Substitutions in an antibody Fv against a P-II family nitrogen regulatory protein

A glutamate on a helix stood out at this site, held in a salt bridge by the starting antibody. The target, a member of the nitrogen regulatory protein P-II family, presented that helix together with a neighbouring helix and a short loop. All structures and binding effects here were computed, not measured, and may be mistaken.

Target sequence: MKKIEAIVLASREKNILDALRKLEIGGLTVIPGKGRGQGPRNVQPGPGRYIEKYNDVVIFYIVVEDSKVDEIVSAIIEASHTGNLGDGKIFISTIDDVIDITTKQKGEKCI

Starting Fv: VH: QVQLVQSGAEVKKPGASVKVSCKASGYSFLVGRFNWMRQAPGQGLEWMGWIRPIFGDSTYADKFQGRVTFTLDTSISTAYMELSRLRSDDTAVYYCARKVFKISDAQVFYFIWGQGTLVTVSS VL: DVVMTQSPLSLPVTLGQPASISCRSSQSLQVGNGVNLIHWYLQKPGQSPQLLIYLGSNRASGVPDRFSGSGSGTDFTLKISRVEAEDVGVYYCMQNLGFIDTFGQGTKLEIK

Predicted starting complex, target first:
């Protein structure tokens, strides 16, 4: 089992949701947040200090079987790509186990 | 393994239409664009456009706008290119090519190509 | 659309000599951390195109070290240090910066 965390600008949320609905994934959670990526800092000349700017982002939290990872990652990239700095990042990690709170069953069948 | 298998060669008269099929296997049909290119004898590759299965949208190169249509049949994992009002200068090998992504590969995206379909337009 | 312009379009080369192919884009292909979203393909006679160089300068698996890619921003070059008979074909640059991927016109390399 793999966990996919896609951190993207909030403006991309609708496109990614539309793409993912077609892929029959088991569970999908969207988490709003603030983030700062690579790019030029806003600097204001003068006696004061500059202020860093955080962007509105969303995190797509998805746990899937290994065989679906390429499909889902590809769909997220295709739905969110603009070629500009700050298009986002996708983090992929292994999940050891899953427990369904309602059924109390465990393992890959819960996702 | 990712594979694209195209329909066989066709001979057409000027003014007719041709529909080339491209059957995909070994990768999700819904993700990754289907690109269509052609190559006239002794010439370079000419991009005709693409269709995205997941959104169902297409982009056509200006030269082909109004003459070419891309369609999909998801039930048989097949993409189609139809070129109408054929002229003798449409004689070419037509390729479908698909952008794919595999995590196990070091690459971000790369093309897998069909074998090509020769379309000959002659009176 | 990003326009990719190759030169030369025809490149006759003596066996064993170097070759150089230029590609210019209508807008910068450079993105974060200095990466350039340009790739080079070779179509050998009777074959489908195959990847040579990705992300401006990285050789694809199995590509000999006589092939190298360089450049940044809008100007890119593919070099062959010593042309061999198997290098005959049409070379294409391709960009994938945005939604539309575009290819250059192609450079036909021939042994003269």
């Amino acid at each position: 089992m793999k966990k996919i965390e896609a951190i993207v600008l909030a403006s991309r949320e609708k496109n990614i949701l539309d793409a993912l609905r077609k892929l029959e994934i088991g569970g999908l959670t969207v988490i709003p947040g603030k983030g700062r990526g690579q790019g030029p800092r806003n600097v204001q000349p003068g006696p004061g200090r500059y202020i860093e700017k955080y962007n509105d982002v969303v995190i797509f939290y998805i746990v899937v079987e290994d065989s679906k990872v390429d499909e889902i990652v590809s769909a997220i990239i295709e739905a969110s790509h603009t070629g500009n700095l700050g298009d986002g990042k996708i983090f992929i990690s292994t999940i050891d186990d899953v427990i369904d709170i309602t059924t109390k069953q465990k393992g890959e069948k819960c996702i | 393994q990712v594979q694209l298998v195209q329909s066989g060669a066709e001979v057409k008269k000027p003014g007719a239409s041709v529909k080339v099929s491209c059957k995909a296997s070994g990768y999700s049909f819904l993700v990754g664009r289907f690109n269509w290119m052609r190559q006239a004898p002794g010439q370079g590759l000419e991009w005709m456009g693409w269709i995205r299965p997941i959104f169902g949208d297409s982009t056509y190169a200006d030269k082909f706008q109004g003459r070419v249509t891309f369609t999909l049949d998801t039930s048989i994992s097949t993409a189609y290119m139809e070129l109408s009002r054929l002229r003798s200068d449409d004689t070419a090998v037509y390729y479908c090519a698909r952008k794919v992504f595999k995590i196990s590969d070091a690459q971000v995206f790369y093309f897998i190509w069909g074998q090509g379909t020769l379309v000959t337009v002659s009176s | 659309d990003v326009v990719m312009t190759q030169s030369p379009l025809s490149l006759p080369v003596t066996l064993g000599q170097p070759a150089s192919i230029s590609c210019r884009s209508s807008q910068s292909l450079q993105v974060g951390n200095g990466v350039n979203l340009i790739h080079w393909y070779l179509q050998k006679p009777g074959q489908s195109p195959q990847l040579l160089i990705y992300l401006g300068s990285n050789r694809a698996s199995g590509v000999p070290d006589r092939f190298s890619g360089s450049g940044s921003g809008t100007d890119f070059t593919l070099k062959i240090s010593r042309v061999e008979a198997e290098d005959v074909g049409v070379y294409y640059c391709m960009q994938n910066l945005g939604f539309i991927d575009t290819f250059g016109q192609g450079t036909k390399l021939e042994i003269k």

Binder residues carry H: for the heavy chain or L: for the light chain, and unprefixed residues belong to the target. Numbering is sequential along each chain and follows no antibody scheme. Each mutant was made from the template, meaning the best design up to that point.

1. With H:V31A and H:G32S in CDR-H1, the Fv was predicted to bind the target more tightly. H:V31 had rested against L23, E71, S74 and A75. The smaller alanine kept the packing on E71 and formed a backbone hydrogen bond to S74, while H:S32 only grazed S74 and E78. Nearby, H:R33 gained packing on E78, H:R52 traded packing on E78 for a hydrogen bond to its backbone, and H:F101 reached D70. Less bulk may have let the loop settle against the helix, but neither substitution was tested alone. Both were carried forward.

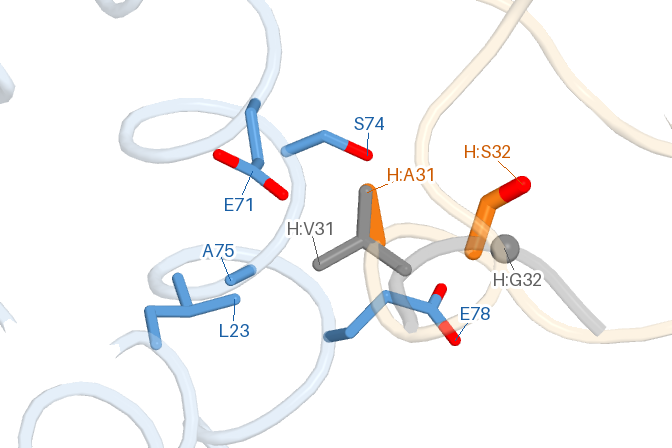
H:V31A and H:G32S near L23, E71, S74, A75 and E78, with old side chains in gray, new ones in orange and target residues in blue. Only one of the repeated predictions is pictured each time, with dashes for its possible hydrogen bonds; the text counts only contacts that most of the models share.

2. H:A31T and L:F99L were evaluated together, and the mutant was modelled as binding more weakly than the template. Threonine kept the bond to S74 and recovered contact with L23 and A75. In CDR-L3, however, leucine lost the packing that the L:F99 ring had made on target H81 and T82, and H:I103 also came away from V69. The added CDR-H1 contacts evidently did not compensate, although either substitution could have been responsible. The template was kept.

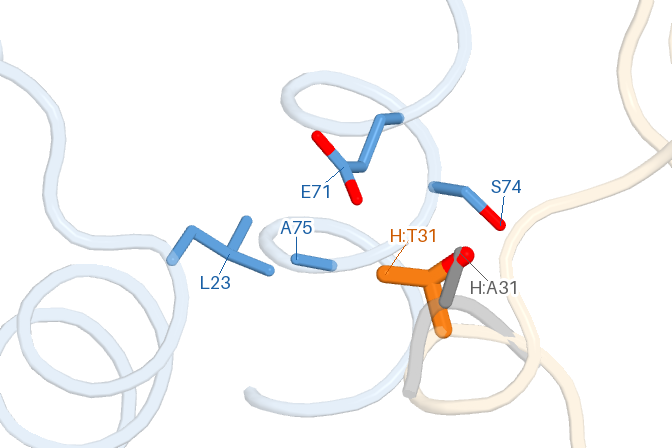
H:A31T with target L23, E71, S74 and A75.

3. Predicted binding by the H:S32T and H:F55W mutant trailed that of the template. Threonine packed on E78, which serine had only brushed. In CDR-H2, tryptophan added A19 and E78 to the phenylalanine's contacts with N15 and A79. Meanwhile, the backbone bond from H:A31 to S74 disappeared, suggesting that the extra bulk disturbed the seating of CDR-H1. Neither substitution was retained.

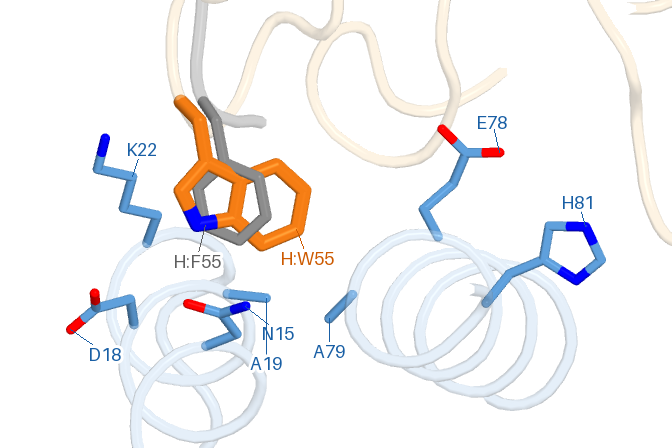
H:F55W among target residues including N15, A19, E78 and A79.

4. After H:Y27A, H:L30V and H:R52K, the Fv showed a large loss in computed affinity relative to the template. H:Y27 had hydrogen-bonded to S74, H:L30 had lain against K22 and L23, and H:R52 had bonded to the E78 backbone. The mutant could not be placed reliably on the target, so its contacts were unknown. Removing the tyrosine hydroxyl and shortening the other side chains plausibly weakened both loops at once. The set was dropped.

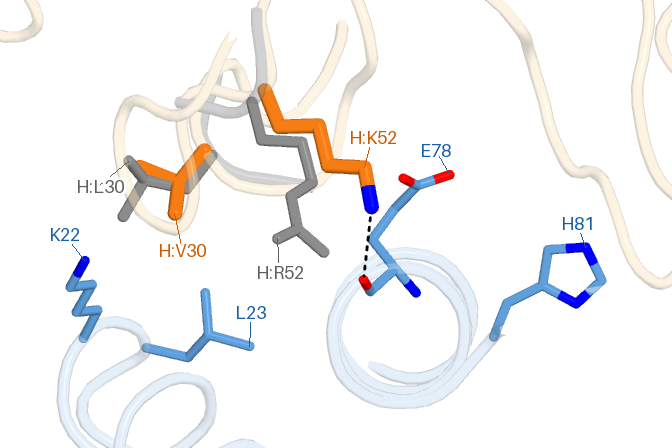
H:R52K and H:L30V with target K22, L23, E78 and H81.

5. Against the template, the H:R52T and H:F101D mutant lost heavily on predicted affinity. No dependable bound structure emerged. In CDR-H3, H:F101 had packed on D70 and V73, so aspartate would have replaced a nonpolar ring with a negative charge beside an acidic residue. Threonine was probably too short to reach E78 as arginine had. These possible costs could not be separated, and the template stood.

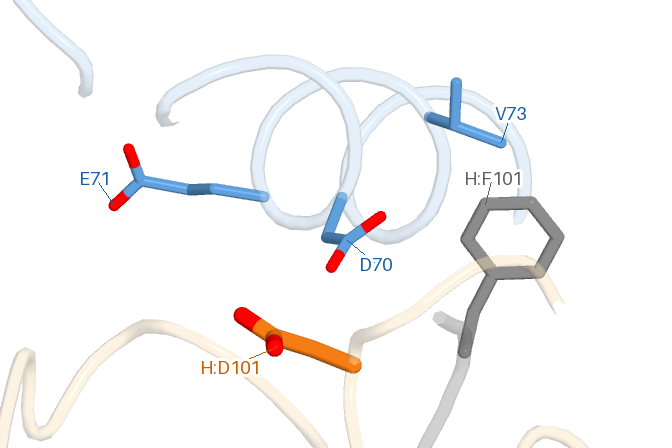
H:F101D laid onto the earlier design's pose, with target D70, E71 and V73.

6. Once H:R33I and H:R52T were introduced, the Fv was expected to bind far more loosely. H:R33 had engaged E78 through a salt bridge, packing and a backbone hydrogen bond, and H:R52 had bonded to the same residue's backbone. The mutant's position on the target was uncertain. Losing both arginines presumably left the glutamate without a charged partner, and the pair was discarded.

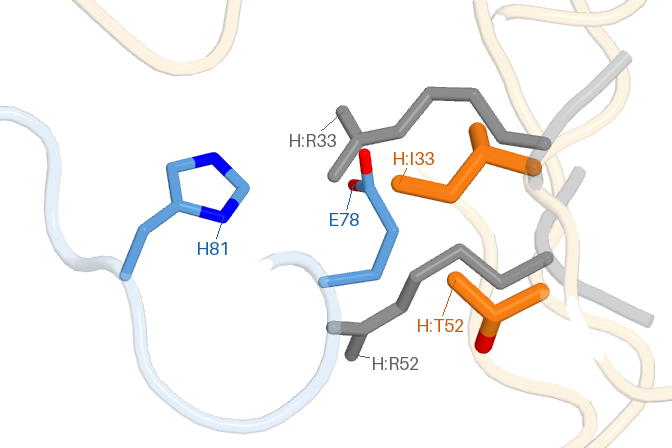
H:R33I and H:R52T beside target E78 and H81.

7. H:R33Q and L:F99Y were evaluated next, and the modelled binding was much weaker than the template's. Again there was no trustworthy complex to inspect. Glutamine can form hydrogen bonds but lacks the charge for a salt bridge with E78, and tyrosine added a hydroxyl to the ring that had met target H81 and T82. Together with mutant 6, this pointed to a need for H:R33, although that arginine was never changed alone. The template was unchanged.

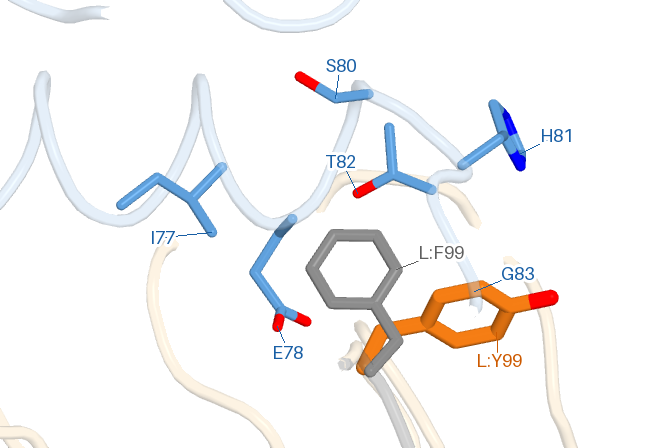
L:F99Y superimposed on the earlier design's pose, near target I77, E78, H81, T82 and G83.

8. Computed binding by the H:R52S, H:I54V and H:F55P mutant fell far behind that of the template. These CDR-H2 residues had spanned both helices: H:R52 at E78, H:I54 on A19 and K22 with a backbone bond to K22, and H:F55 on N15 and A79. The new contacts could not be established. Smaller side chains probably stripped away much of this surface, and proline may also have reshaped the loop. None was kept.

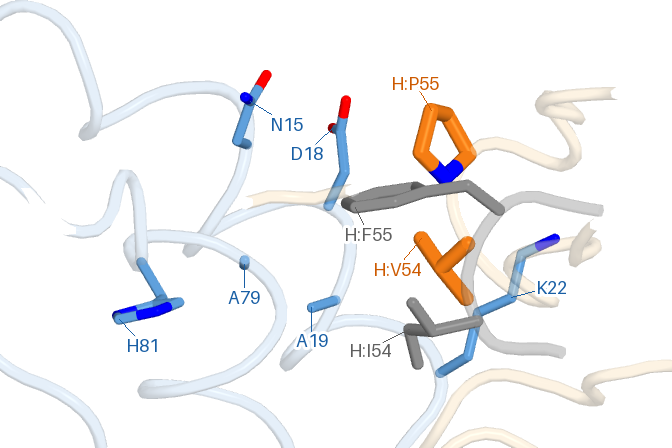
H:I54V and H:F55P with target N15, D18, A19, K22 and A79.

9. After H:Y27H and H:A31V, predicted affinity dropped sharply relative to the template. H:Y27 and the H:A31 backbone had both bonded to S74, and the mutant yielded no reliable binding geometry. The shorter histidine may have failed to reach the serine, while valine restored the bulk removed in mutant 1. Since the starting Fv had formed an interface with that valine, its return seemed an incomplete explanation. Both substitutions were set aside.

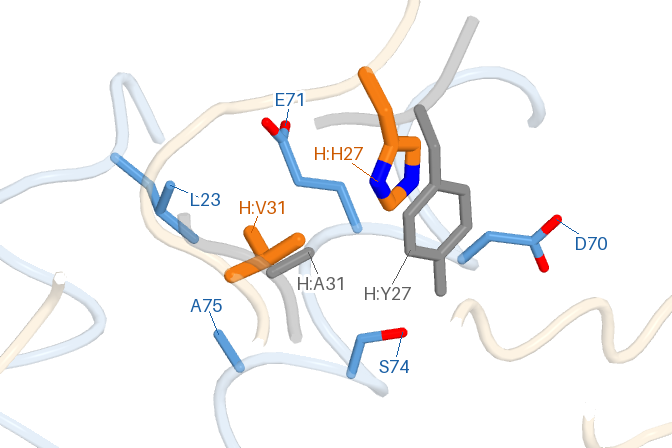
H:A31V and H:Y27H near target L23, D70, E71, S74 and A75.

10. Against the template, the single H:R52F mutant won on predicted affinity. Phenylalanine packed on E78 in place of the arginine's hydrogen bond to that residue's backbone, and H:R33 took up such a bond instead. H:I54 gained A75 and H:F55 gained D18, although H:R33 stopped packing on E78 and L:F99 left target H81 and T82. The position therefore did not need a positive charge, and a broad ring apparently suited it better. Lysine, threonine and serine offered no such face, though each had been tried only alongside other substitutions. This mutant became the template.

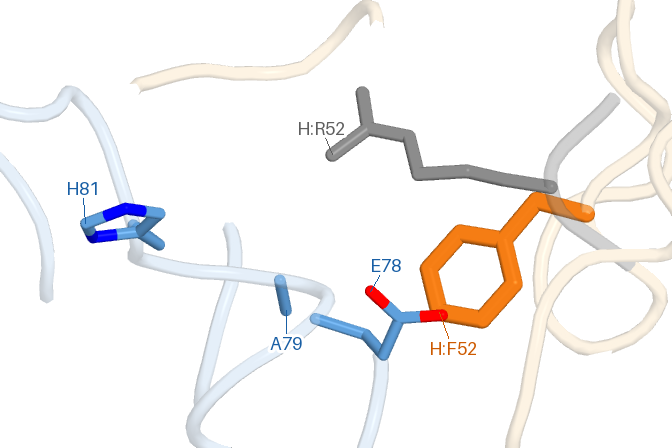
H:R52F with target E78, A79 and H81.

11. With H:F101Y and L:L97H in place, the Fv was modelled as binding more tightly. H:F101 had sat on D70 and V73, whereas tyrosine lay farther along the helix on S74, I77 and E78 and hydrogen-bonded to E78. H:F52 gained A79 and H:I103 gained V73, while H:F109 lost I77. L:H97 made no lasting contact, giving up the leucine's packing on G83 and backbone bond to target H81. The tyrosine, whose hydroxyl is a good donor for glutamate, seemed the likelier contributor. Both substitutions were carried forward.

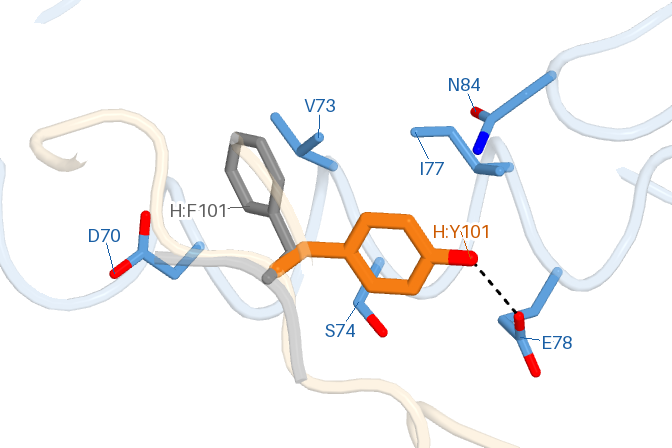
H:F101Y with target D70, V73, S74, I77 and E78.

12. H:Y101T was evaluated alone and was predicted to bind more weakly than the template. Threonine packed on V73 and S74 but lost I77 and E78, including the hydrogen bond. H:F109 returned to I77 without making up the difference. A hydroxyl on a short side chain thus appeared insufficient without the reach and surface of the ring. Tyrosine stayed.

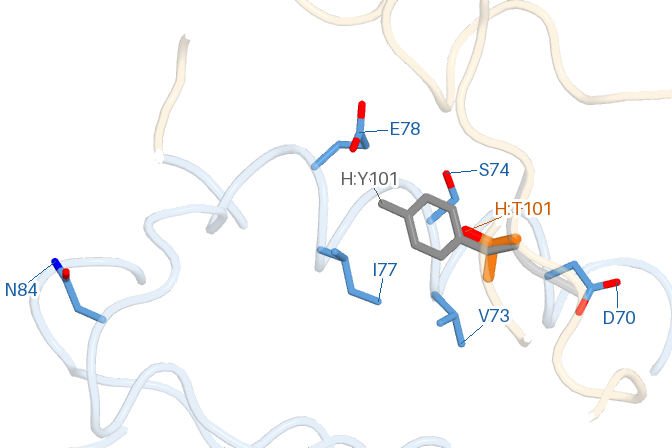
H:Y101T with target V73, S74, I77 and E78.

13. Predicted binding by the H:K102R, H:I103V and L:D101V mutant surpassed that of the template. H:R102 only skimmed D70, as lysine had. H:V103 kept the isoleucine's packing on V69, V73 and I92 and its backbone bond to D70. Neither L:D101 nor L:V101 held a steady contact, although nearby L:F99 gained packing on E78. These nearly unchanged contacts did not clearly explain the improvement. All three substitutions entered the template.

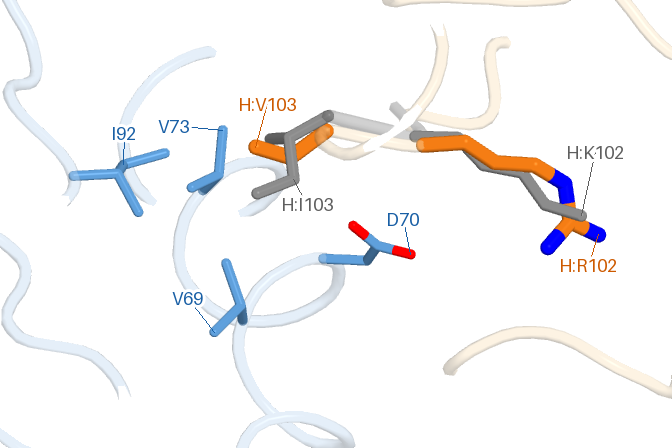
H:I103V and H:K102R with target V69, D70, V73 and I92.

14. After the reversion L:H97L, computed affinity was about level with the template's. By this stage histidine packed on G83, whereas leucine made only glancing contact with it. That packing appeared to matter little, which supported the tyrosine as the source of the gain in mutant 11. The template retained histidine.

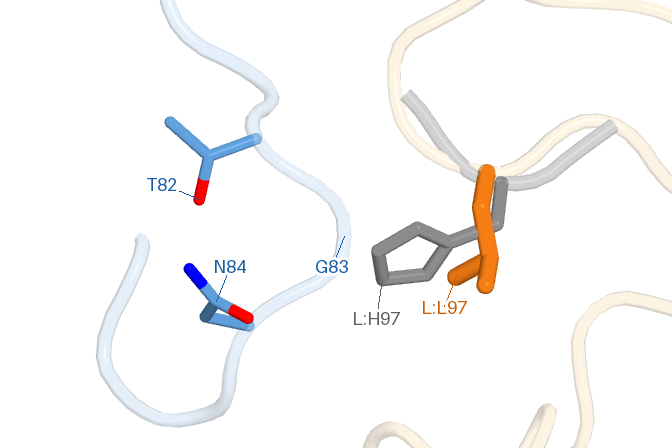
L:H97L beside target T82, G83 and N84.

Mutant 13 was the best design overall, with much stronger predicted binding than the starting Fv and a reliably modelled interface. It carried H:V31A, H:G32S, H:R52F, H:F101Y, H:K102R, H:I103V, L:L97H and L:D101V.

Final Fv: VH: QVQLVQSGAEVKKPGASVKVSCKASGYSFLASRFNWMRQAPGQGLEWMGWIFPIFGDSTYADKFQGRVTFTLDTSISTAYMELSRLRSDDTAVYYCARKVYRVSDAQVFYFIWGQGTLVTVSS VL: DVVMTQSPLSLPVTLGQPASISCRSSQSLQVGNGVNLIHWYLQKPGQSPQLLIYLGSNRASGVPDRFSGSGSGTDFTLKISRVEAEDVGVYYCMQNHGFIVTFGQGTKLEIK

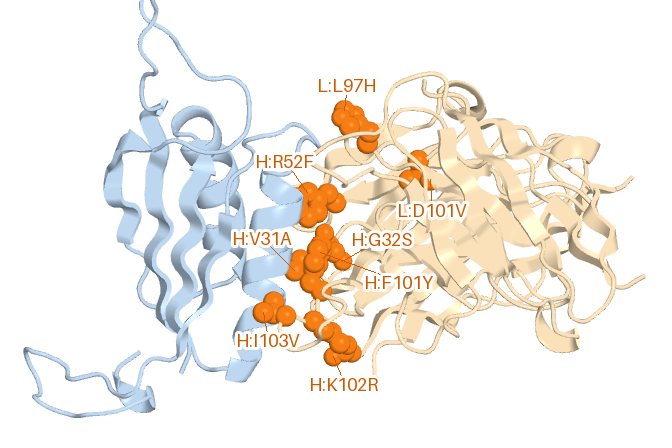
The whole final complex, with the target in pale blue, the binder in pale orange and side chains that differ from the start as orange spheres.

The predictions favored a binder that surrounded E78 with complementary side chains: a positive charge at H:R33, an aromatic face at H:F52 and a hydrogen-bonding ring at H:Y101. Along the same helix, they favored small residues at H:A31 and H:S32, with S74 bonded by H:Y27 and the H:A31 backbone, and E71 by H:S28. Nonpolar side chains covered the flanks, with H:L30, H:I54 and H:F55 on the helix running from N15 to L23, and H:V103 on V69, V73 and I92. Light-chain contacts with the target loop shifted between designs and seemed less decisive.

The clearest change to avoid was shortening H:Y101 to threonine. On evidence from combined substitutions only, the predictions also disfavored neutralizing H:R33, replacing H:Y27, shrinking the CDR-H2 side chains, placing an acid beside D70, and adding bulk at the expense of the backbone bond to S74.